The target is a putative pseudouridine methyltransferase from Vibrio atlanticus.

Target sequence: MRSFVLRARAAPTESKLILEGVGQDAHTEILAHTLMNTIFVAQSHRENVTVHLVLESTKDFSRTITFDSNEITNIGGFHESALLSAVVRAVDASQGMIKEQTRQVEPGITVRTMSFEKLVKELAEDHQLYMMDKKGDFIRDAEIAENPCFLLTDHIPMPKKSYNSLKRLGTEKISLGPNMLFASQCVVLINNELDVRGF

Starting minibinder sequence: SQYYYNLIVSLAVEFAAKSDDPEFRKELKAQLEKYGDDPDVRELIALLEKFEAGEISQKELRKQMIDTFVAIRERYRKANQ

Structure prediction before any mutation:
């Protein structure tokens, strides 16, 4: 079992704004490529993978879209337009939700009006949280818990107070090497290491 | 209608990505003409024809098509609730 959280600070929570950004804004590509590289491999999709996309560019509430690889039936493929269509459907389903609601979008896709902070606090109850940091243990040498959750960001860094909150939740630091990587690159390296270990 | 809603979302995403490609616009128009009796689809076709006639810019086409896809999608989304 493996979980991933993308904190998408630049991603809007309105489907019209997502559509207007397609082919124009980096945040749409980051969402799609992270989903693609987290759930899919060349011949099939992974099992026992959960991906949380936290869309934070909003006037009201962050939207947390959760993809369960074991339950997904209606994405239609792993190409960018199919993955973005699933995100658009989830954002559409979330319109009019009040604080801290949950709504089933379709099999394997759930949307919540839930902040990143509440999500990671919830996950910390039964997951070991990991964040990417050059000063962390190199992933090939690190002990990784049985139910790991890897925290990733889009191109906008988290505020310093978020790092303090994550530390208080017992979040451990993992290095993927000397270079700053895109979230989609990070998930490839993490998944490969976990695959080799038999997770 | 759930399948029609999904189709409308898929076309909107593809259009947003490919709206400046003449071959894509030609294929989209042909696909839309299969549903030419639907007034919402006729509005989409009319926007493509205005662009072809030089009456609106590429930027105007993209915005107005996306707005129309959003309006169609909202109507069918509510019908599925």
């Amino acid at each position: 079992m493996r979980s991933f959280v993308l904190r998408a600070r630049a991603a809007p929570t309105e489907s019209k704004l997502i559509l207007e950004g397609v082919g124009q804004d980096a945040h749409t590509e980051i969402l799609a490529h992270t989903l693609m590289n987290t759930i899919f491999v060349a011949q099939s999709h992974r099992e026992n993978v959960t991906v949380h996309l936290v869309l934070e560019s909003t006037k009201d509430f962050s939207r947390t879209i959760t993809f369960d690889s074991n339950e997904i039936t209606n994405i239609g493929g792993f190409h960018e337009s199919a993955l973005l269509s699933a995100v658009v459907r989830a954002v559409d389903a979330s319109q009019g939700m009040i604080k801290e609601q949950t709504r089933q979008v379709e099999p394997g896709i759930t949307v919540r009006t839930m902040s990143f902070e509440k999500l990671v606090k919830e996950l910390a109850e039964d997951h070991q949280l990991y964040m990417m940091d050059k000063k962390g243990d190199f992933i090939r040498d690190a002990e990784i818990a049985e139910n790991p959750c890897f925290l990733l960001t889009d191109h906008i860094p988290m505020p310093k107070k978020s790092y303090n909150s994550l530390k208080r939740l017992g979040t451990e630091k993992i290095s993927l090497g000397p270079n700053m990587l895109f979230a989609s690159q990070c998930v490839v390296l993490i998944n490969n290491e976990l695959d080799v270990r038999g997770f | 209608s759930q399948y029609y809603y999904n189709l409308i979302v898929s076309l909107a995403v593809e259009f947003a990505a490919k709206s400046d490609d003449p071959e894509f616009r030609k294929e989209l128009k042909a696909q839309l003409e299969k549903y030419g009796d639907d007034p919402d689809v006729r509005e989409l076709i009319a926007l493509l024809e205005k662009f072809e006639a030089g009456e609106i810019s590429q930027k105007e086409l993209r915005k107005q098509m996306i707005d129309t896809f959003v309006a169609i999608r909202e109507r069918y989304r509510k019908a599925n609730q």

All structures and outcomes here are computed predictions, and none has been tested in the laboratory.

The first variant of the binder is p.Ser10Thr/p.Ile66His. Ser10, in helix 1, grazes target Ser85, while Ile66, in helix 4, rests against target Leu19 and Glu20. Predicted affinity is about the same, so the starting design remains the incumbent, the best design so far. His66 exchanges target Leu19 for Lys16, and binder Arg62 loses its hydrogen bonds to the target backbone. Thr10 still only grazes the target. The contacts do not explain why these losses cost so little.

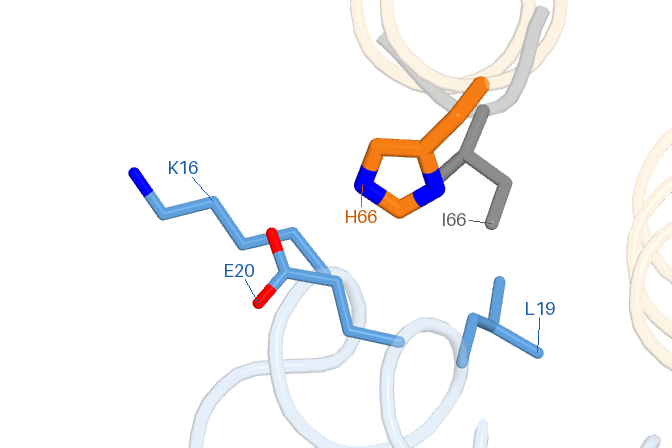
The p.Ile66His substitution, with the old side chain gray, the new one orange, and target Lys16, Leu19 and Glu20 blue. Each close-up shows one of several predicted models, with close polar atoms joined by dashes; the text counts only contacts that most of the models share.

In p.Ala17Val/p.Val70Glu, the helix 1 alanine being replaced just reaches target Val22, and the helix 4 valine lies against target Lys16. This variant ranks higher and becomes the incumbent. Glu70 keeps the lysine contact and adds a salt bridge, while Val17 lightly touches target Val22 and Glu80. Either charge pairing or the extra bulk at position 17 could account for the gain.

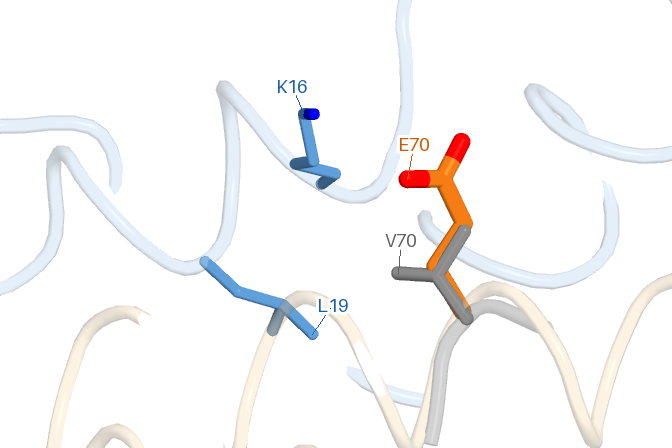
The p.Val70Glu substitution beside target Lys16 and Leu19.

Next comes p.Val13Ser/p.Glu70Trp. Val13, in helix 1, sits among target Leu19, Ser81, Leu84 and Ser85, and Glu70 pairs with target Lys16. Predicted affinity is higher, and both substitutions are carried forward. Ser13 hydrogen-bonds to target Ser85. Trp70 spreads over target Ser15, Lys16, Leu19 and Val88, with a hydrogen bond to Ser15. Binder Glu14 and Val17 now meet target Ser81, and Val17 also settles against target Glu80. Helix 1 may be seated more closely, but neither substitution can be credited alone.

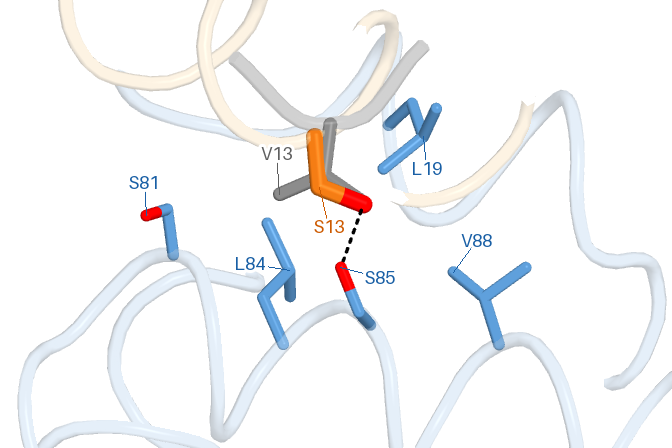
The p.Val13Ser substitution among target Leu19, Ser81, Leu84, Ser85 and Val88.

The variant p.Ala16Trp/p.Arg77Lys alters a helix 1 alanine nestled against target Leu19 and Val22, and a helix 4 arginine that skims target Asp92. It ranks far lower and is discarded. The binder can no longer be placed reliably on the target, so there are no new contacts to read. A plausible cause is that tryptophan's large ring does not fit where a methyl group sat.

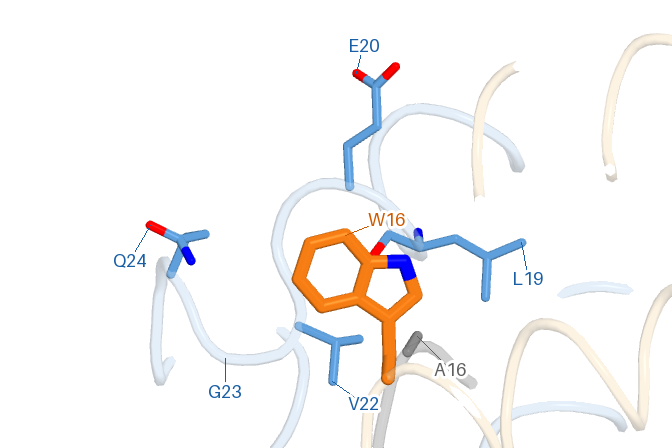
The p.Ala16Trp substitution near target Leu19, Glu20, Val22 and Gln24.

Both substitutions in p.Tyr5Lys/p.Ala12Glu fall in helix 1. Tyr5 lies against target Arg89 and hydrogen-bonds to target Asp92, while Ala12 brushes target Leu19. Predicted affinity is much lower, and the incumbent stays. Lys5 finds no lasting contact, Glu12 presses on target Leu19, and binder Trp70 loses target Ser15 and Leu19. Removing the tyrosine's anchoring ring and putting a charge against a hydrophobic leucine may both contribute.

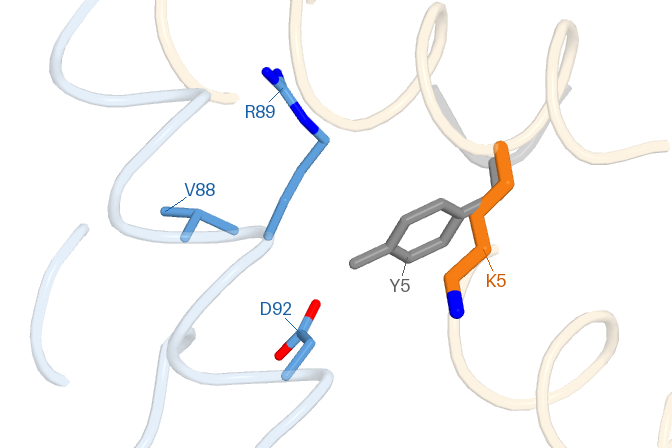
The p.Tyr5Lys substitution with target Val88, Arg89 and Asp92.

The single substitution p.Arg73Met replaces a helix 4 arginine that forms a salt bridge with target Asp92. The variant ranks slightly higher and takes over as incumbent. Met73 contacts target Leu19, as does binder Ala12, and binder Arg77 now lies against target Asp92, although Trp70 gives up some packing. A flexible nonpolar side chain seems to suit the leucine's surroundings well enough to offset the lost charge pair.

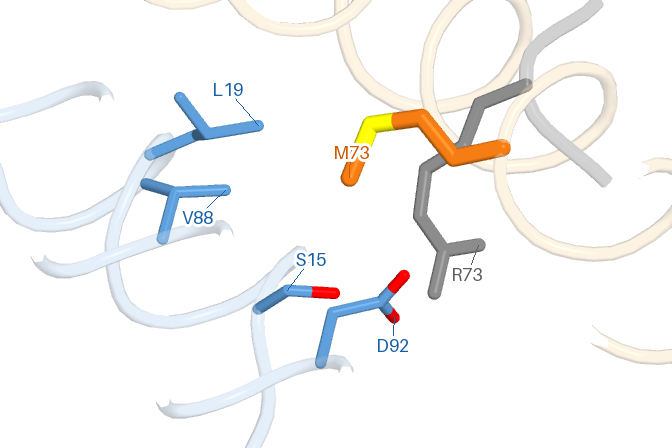
The p.Arg73Met substitution amid target Ser15, Leu19, Val88 and Asp92.

With p.Val17Ala/p.Glu74Asp, the residues exchanged are Val17, which leans on target Glu80 and Ser81, and Glu74 of helix 4, which sits near the like charge of target Asp92. Predicted affinity is lower, so neither substitution is kept. Ala17 only grazes target Val22, and Asp74 has no stable contact. Since moving away from a like charge should do little harm, the lost valine packing is the likelier cause.

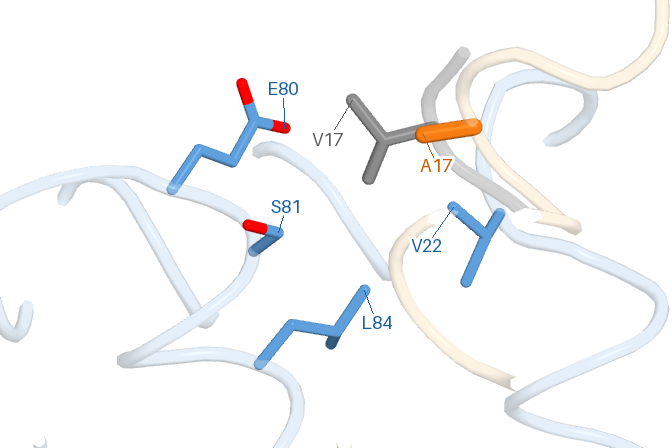
The p.Val17Ala substitution facing target Val22, Glu80, Ser81 and Leu84.

On its own, p.Ser13Val restores the starting residue where serine now touches target Leu84 and Ser85. The ranking hardly moves, and the incumbent keeps Ser13. Val13 holds those contacts and adds target Ser81, while binder Ala16 loses target Leu19 and binder Val17 loses target Glu80. Gains and losses appear to balance, suggesting that either small residue serves here.

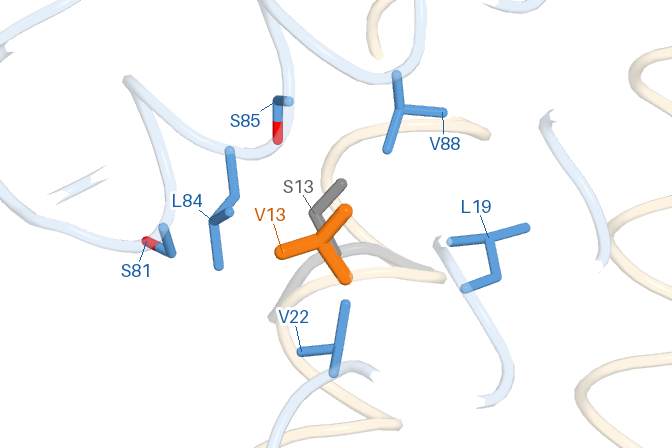
The p.Ser13Val substitution with target Leu19, Ser81, Leu84 and Ser85.

The variant p.Trp70Val/p.Ala71Glu changes neighbours in helix 4. Trp70 hydrogen-bonds to target Ser15 and lies on target Lys16, whereas Ala71 has no regular partner. Predicted affinity is essentially unchanged, and the incumbent stands. Val70 retains the lysine contact, and Glu71 does not engage the target. The tryptophan's bulk and hydrogen bond thus look dispensable in this background.

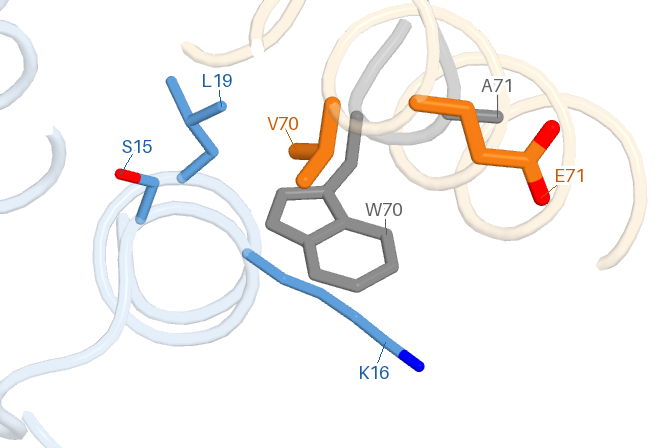
The p.Trp70Val/p.Ala71Glu substitutions near target Ser15, Lys16 and Leu19.

In p.Ser10Asp/p.Trp70Val, the same tryptophan, against target Ser15 and Lys16, is replaced along with the serine that skims target Ser85. This pair ranks slightly higher and gives the new incumbent. Asp10 hydrogen-bonds to target Ser85 and forms a salt bridge with target Arg89, while binder Ser13 gains a hydrogen bond to the backbone of that serine. Val70 stays on target Lys16. Because valine made little difference in the previous variant, the aspartate's polar contacts are a reasonable guess at the source of the small gain.

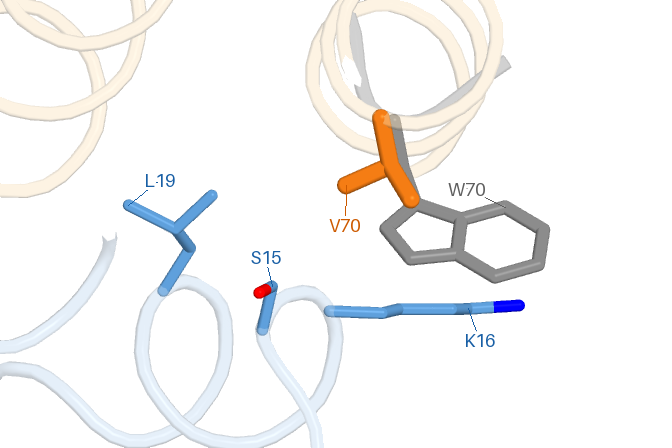
The p.Trp70Val substitution alongside target Ser15, Lys16 and Leu19.

The variant p.Asp10Ser/p.Ser13Val returns two positions to their starting residues. Asp10 engages target Ser85 and Arg89, and Ser13 contacts target Leu84 and Ser85. It ranks level with the incumbent and is not adopted. Ser10 gives up the aspartate's polar bonds, but Val13 adds target Ser81 and binder Asn6 picks up target Arg89. These contacts may compensate, and any advantage of Asp10 seems modest.

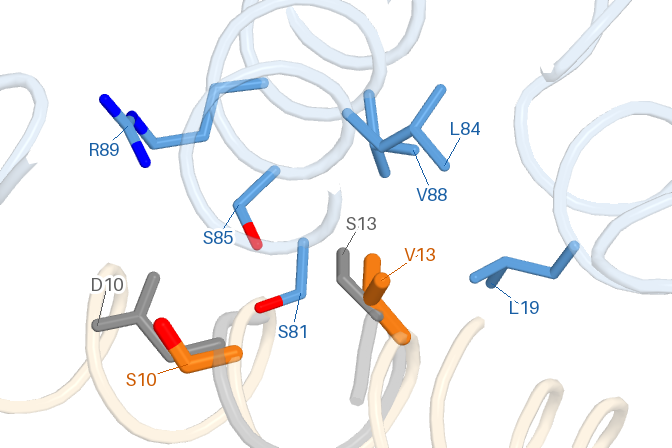
The p.Asp10Ser/p.Ser13Val substitutions with target Ser81, Leu84, Ser85 and Arg89.

In p.Ser13Val/p.Ala71Glu, the serine touches target Leu84 and bonds to the backbone of target Ser85, while the alanine has no lasting contact. Predicted affinity stays much the same, as does the incumbent. Val13 again reaches target Ser81, Glu71 remains unengaged, and binder Asp10 loses its salt bridge. This too suggests that the bridge is not essential.

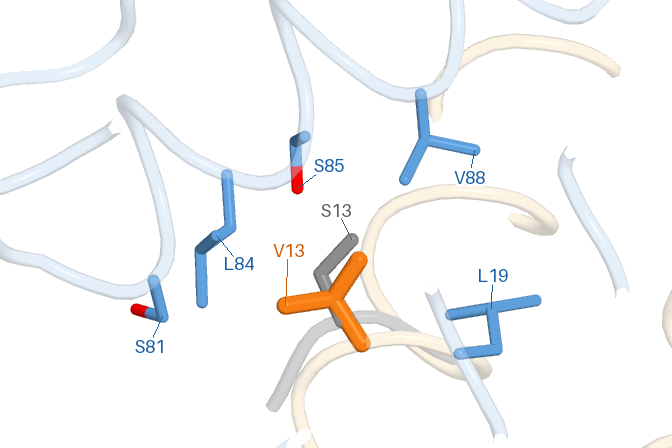
The p.Ser13Val substitution against target Leu19, Ser81, Leu84, Ser85 and Val88.

The variant p.Asp10Tyr/p.Ala16Phe puts aromatic rings in place of Asp10, the partner of target Ser85 and Arg89, and Ala16, which rests on target Leu19 and Val22. It ranks lower and is set aside. Tyr10 hydrogen-bonds to target His79 and covers target Ser81, Ala82 and Ser85, and Phe16 keeps the alanine's partners. However, binder Val17 loses target Ser81, and binder Arg62 loses its bond to the backbone of target Leu19. The rings may make their own contacts at the expense of the surrounding fit.

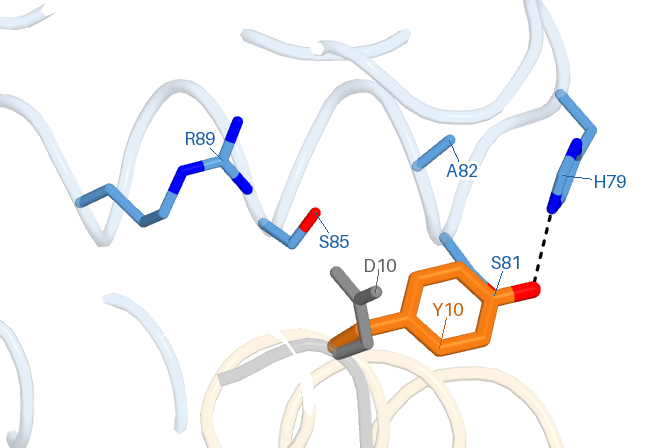
The p.Asp10Tyr substitution beside target His79, Ser81, Ala82, Ser85 and Arg89.

With p.Val9Gln/p.Ser13Leu, helix 1 changes at Val9, which sits against target Ser85, Val88 and Arg89, and at Ser13, next to target Leu84 and Ser85. Predicted affinity is far lower, leaving the incumbent in place. Gln9 retains only target Arg89. Leu13 reaches target Leu19, Leu84, Ser85 and Val88, but binder Tyr5 loses target Arg89 and binder Asp10 loses its polar bonds. A polar glutamine may suit the valine's site poorly, or the longer leucine may displace the helix.

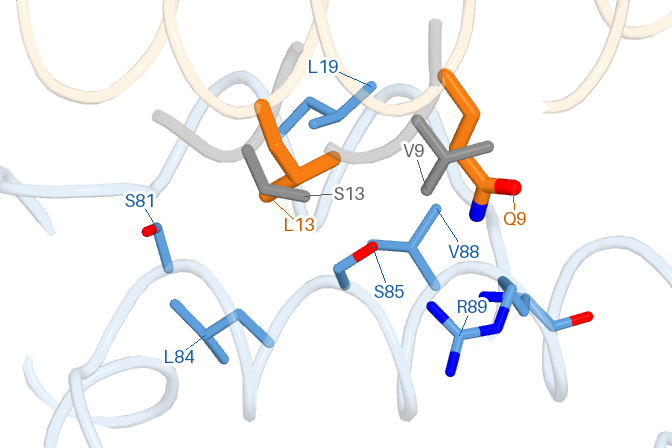
The p.Val9Gln/p.Ser13Leu substitutions among target Leu19, Leu84, Ser85, Val88 and Arg89.

The variant p.Ala12Tyr/p.Val17Tyr replaces Ala12, which contacts target Leu19, and Val17, which contacts target Glu80 and Ser81. It ranks much lower and is not kept. No dependable binding arrangement emerges, so contacts cannot explain the result. One or both tyrosines are probably too large for this face of helix 1.

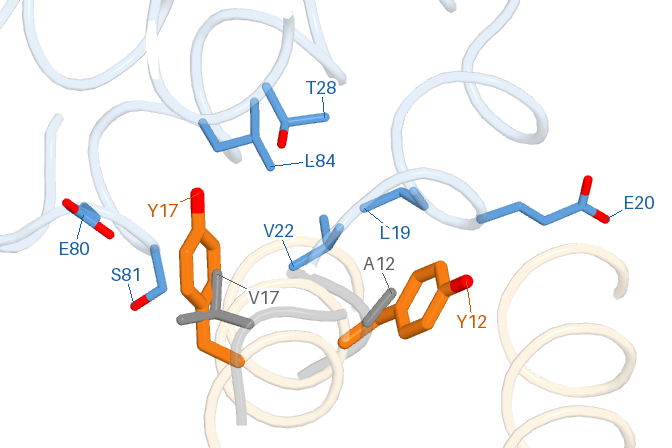
The p.Ala12Tyr/p.Val17Tyr substitutions near target Leu19, Val22, Glu80 and Ser81.

The best design overall is the incumbent produced by p.Ser10Asp/p.Trp70Val. Relative to the start it carries p.Ser10Asp/p.Val13Ser/p.Ala17Val/p.Arg73Met, with position 70 back at valine. It ranks far higher than the starting design, and its interface is predicted with confidence.

Final sequence: SQYYYNLIVDLASEFAVKSDDPEFRKELKAQLEKYGDDPDVRELIALLEKFEAGEISQKELRKQMIDTFVAIMERYRKANQ

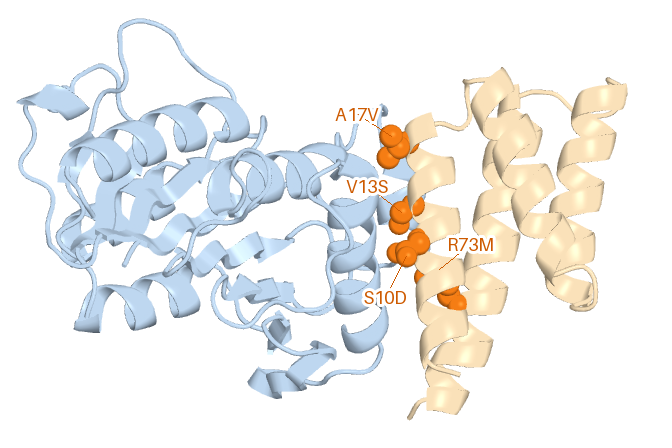
The whole final complex, with the target pale blue, the binder pale orange and the side chains that differ from the start as orange spheres.

The predictions favor a binder whose helix 1 presents compact side chains to the target: Val9 against target Ser85, Val88 and Arg89, Ala12 and Ala16 at the hydrophobic patch of target Leu19 and Val22, and valine rather than alanine at position 17, beside target Glu80 and Ser81. Position 13 accepts serine or valine. Binder Tyr5 spans target Arg89 and Asp92, and Asp10 offers a complementary charge to that arginine, with at most a small predicted benefit.

On helix 4, the predictions slightly favor methionine over arginine at position 73, although Met73 has no steady target contact in the final model. Position 70, beside target Lys16, is permissive, and position 71 tolerates glutamate. The rest of the modelled interface includes binder Arg62 bonding to the backbone of target Leu19 and Val22, binder Ile66 lying over that leucine, and salt bridges from binder Asp67 to target Lys16 and from binder Arg77 to target Asp92. No variant tests these individually.

The substitutions to avoid are aromatic rings at binder positions 12, 16 and 17, charged replacements for Tyr5 and Ala12, and longer side chains at positions 9 and 13. Each appears only in paired substitutions, so individual blame is uncertain, but together they suggest that this target favors a close fit along helix 1 over added bulk.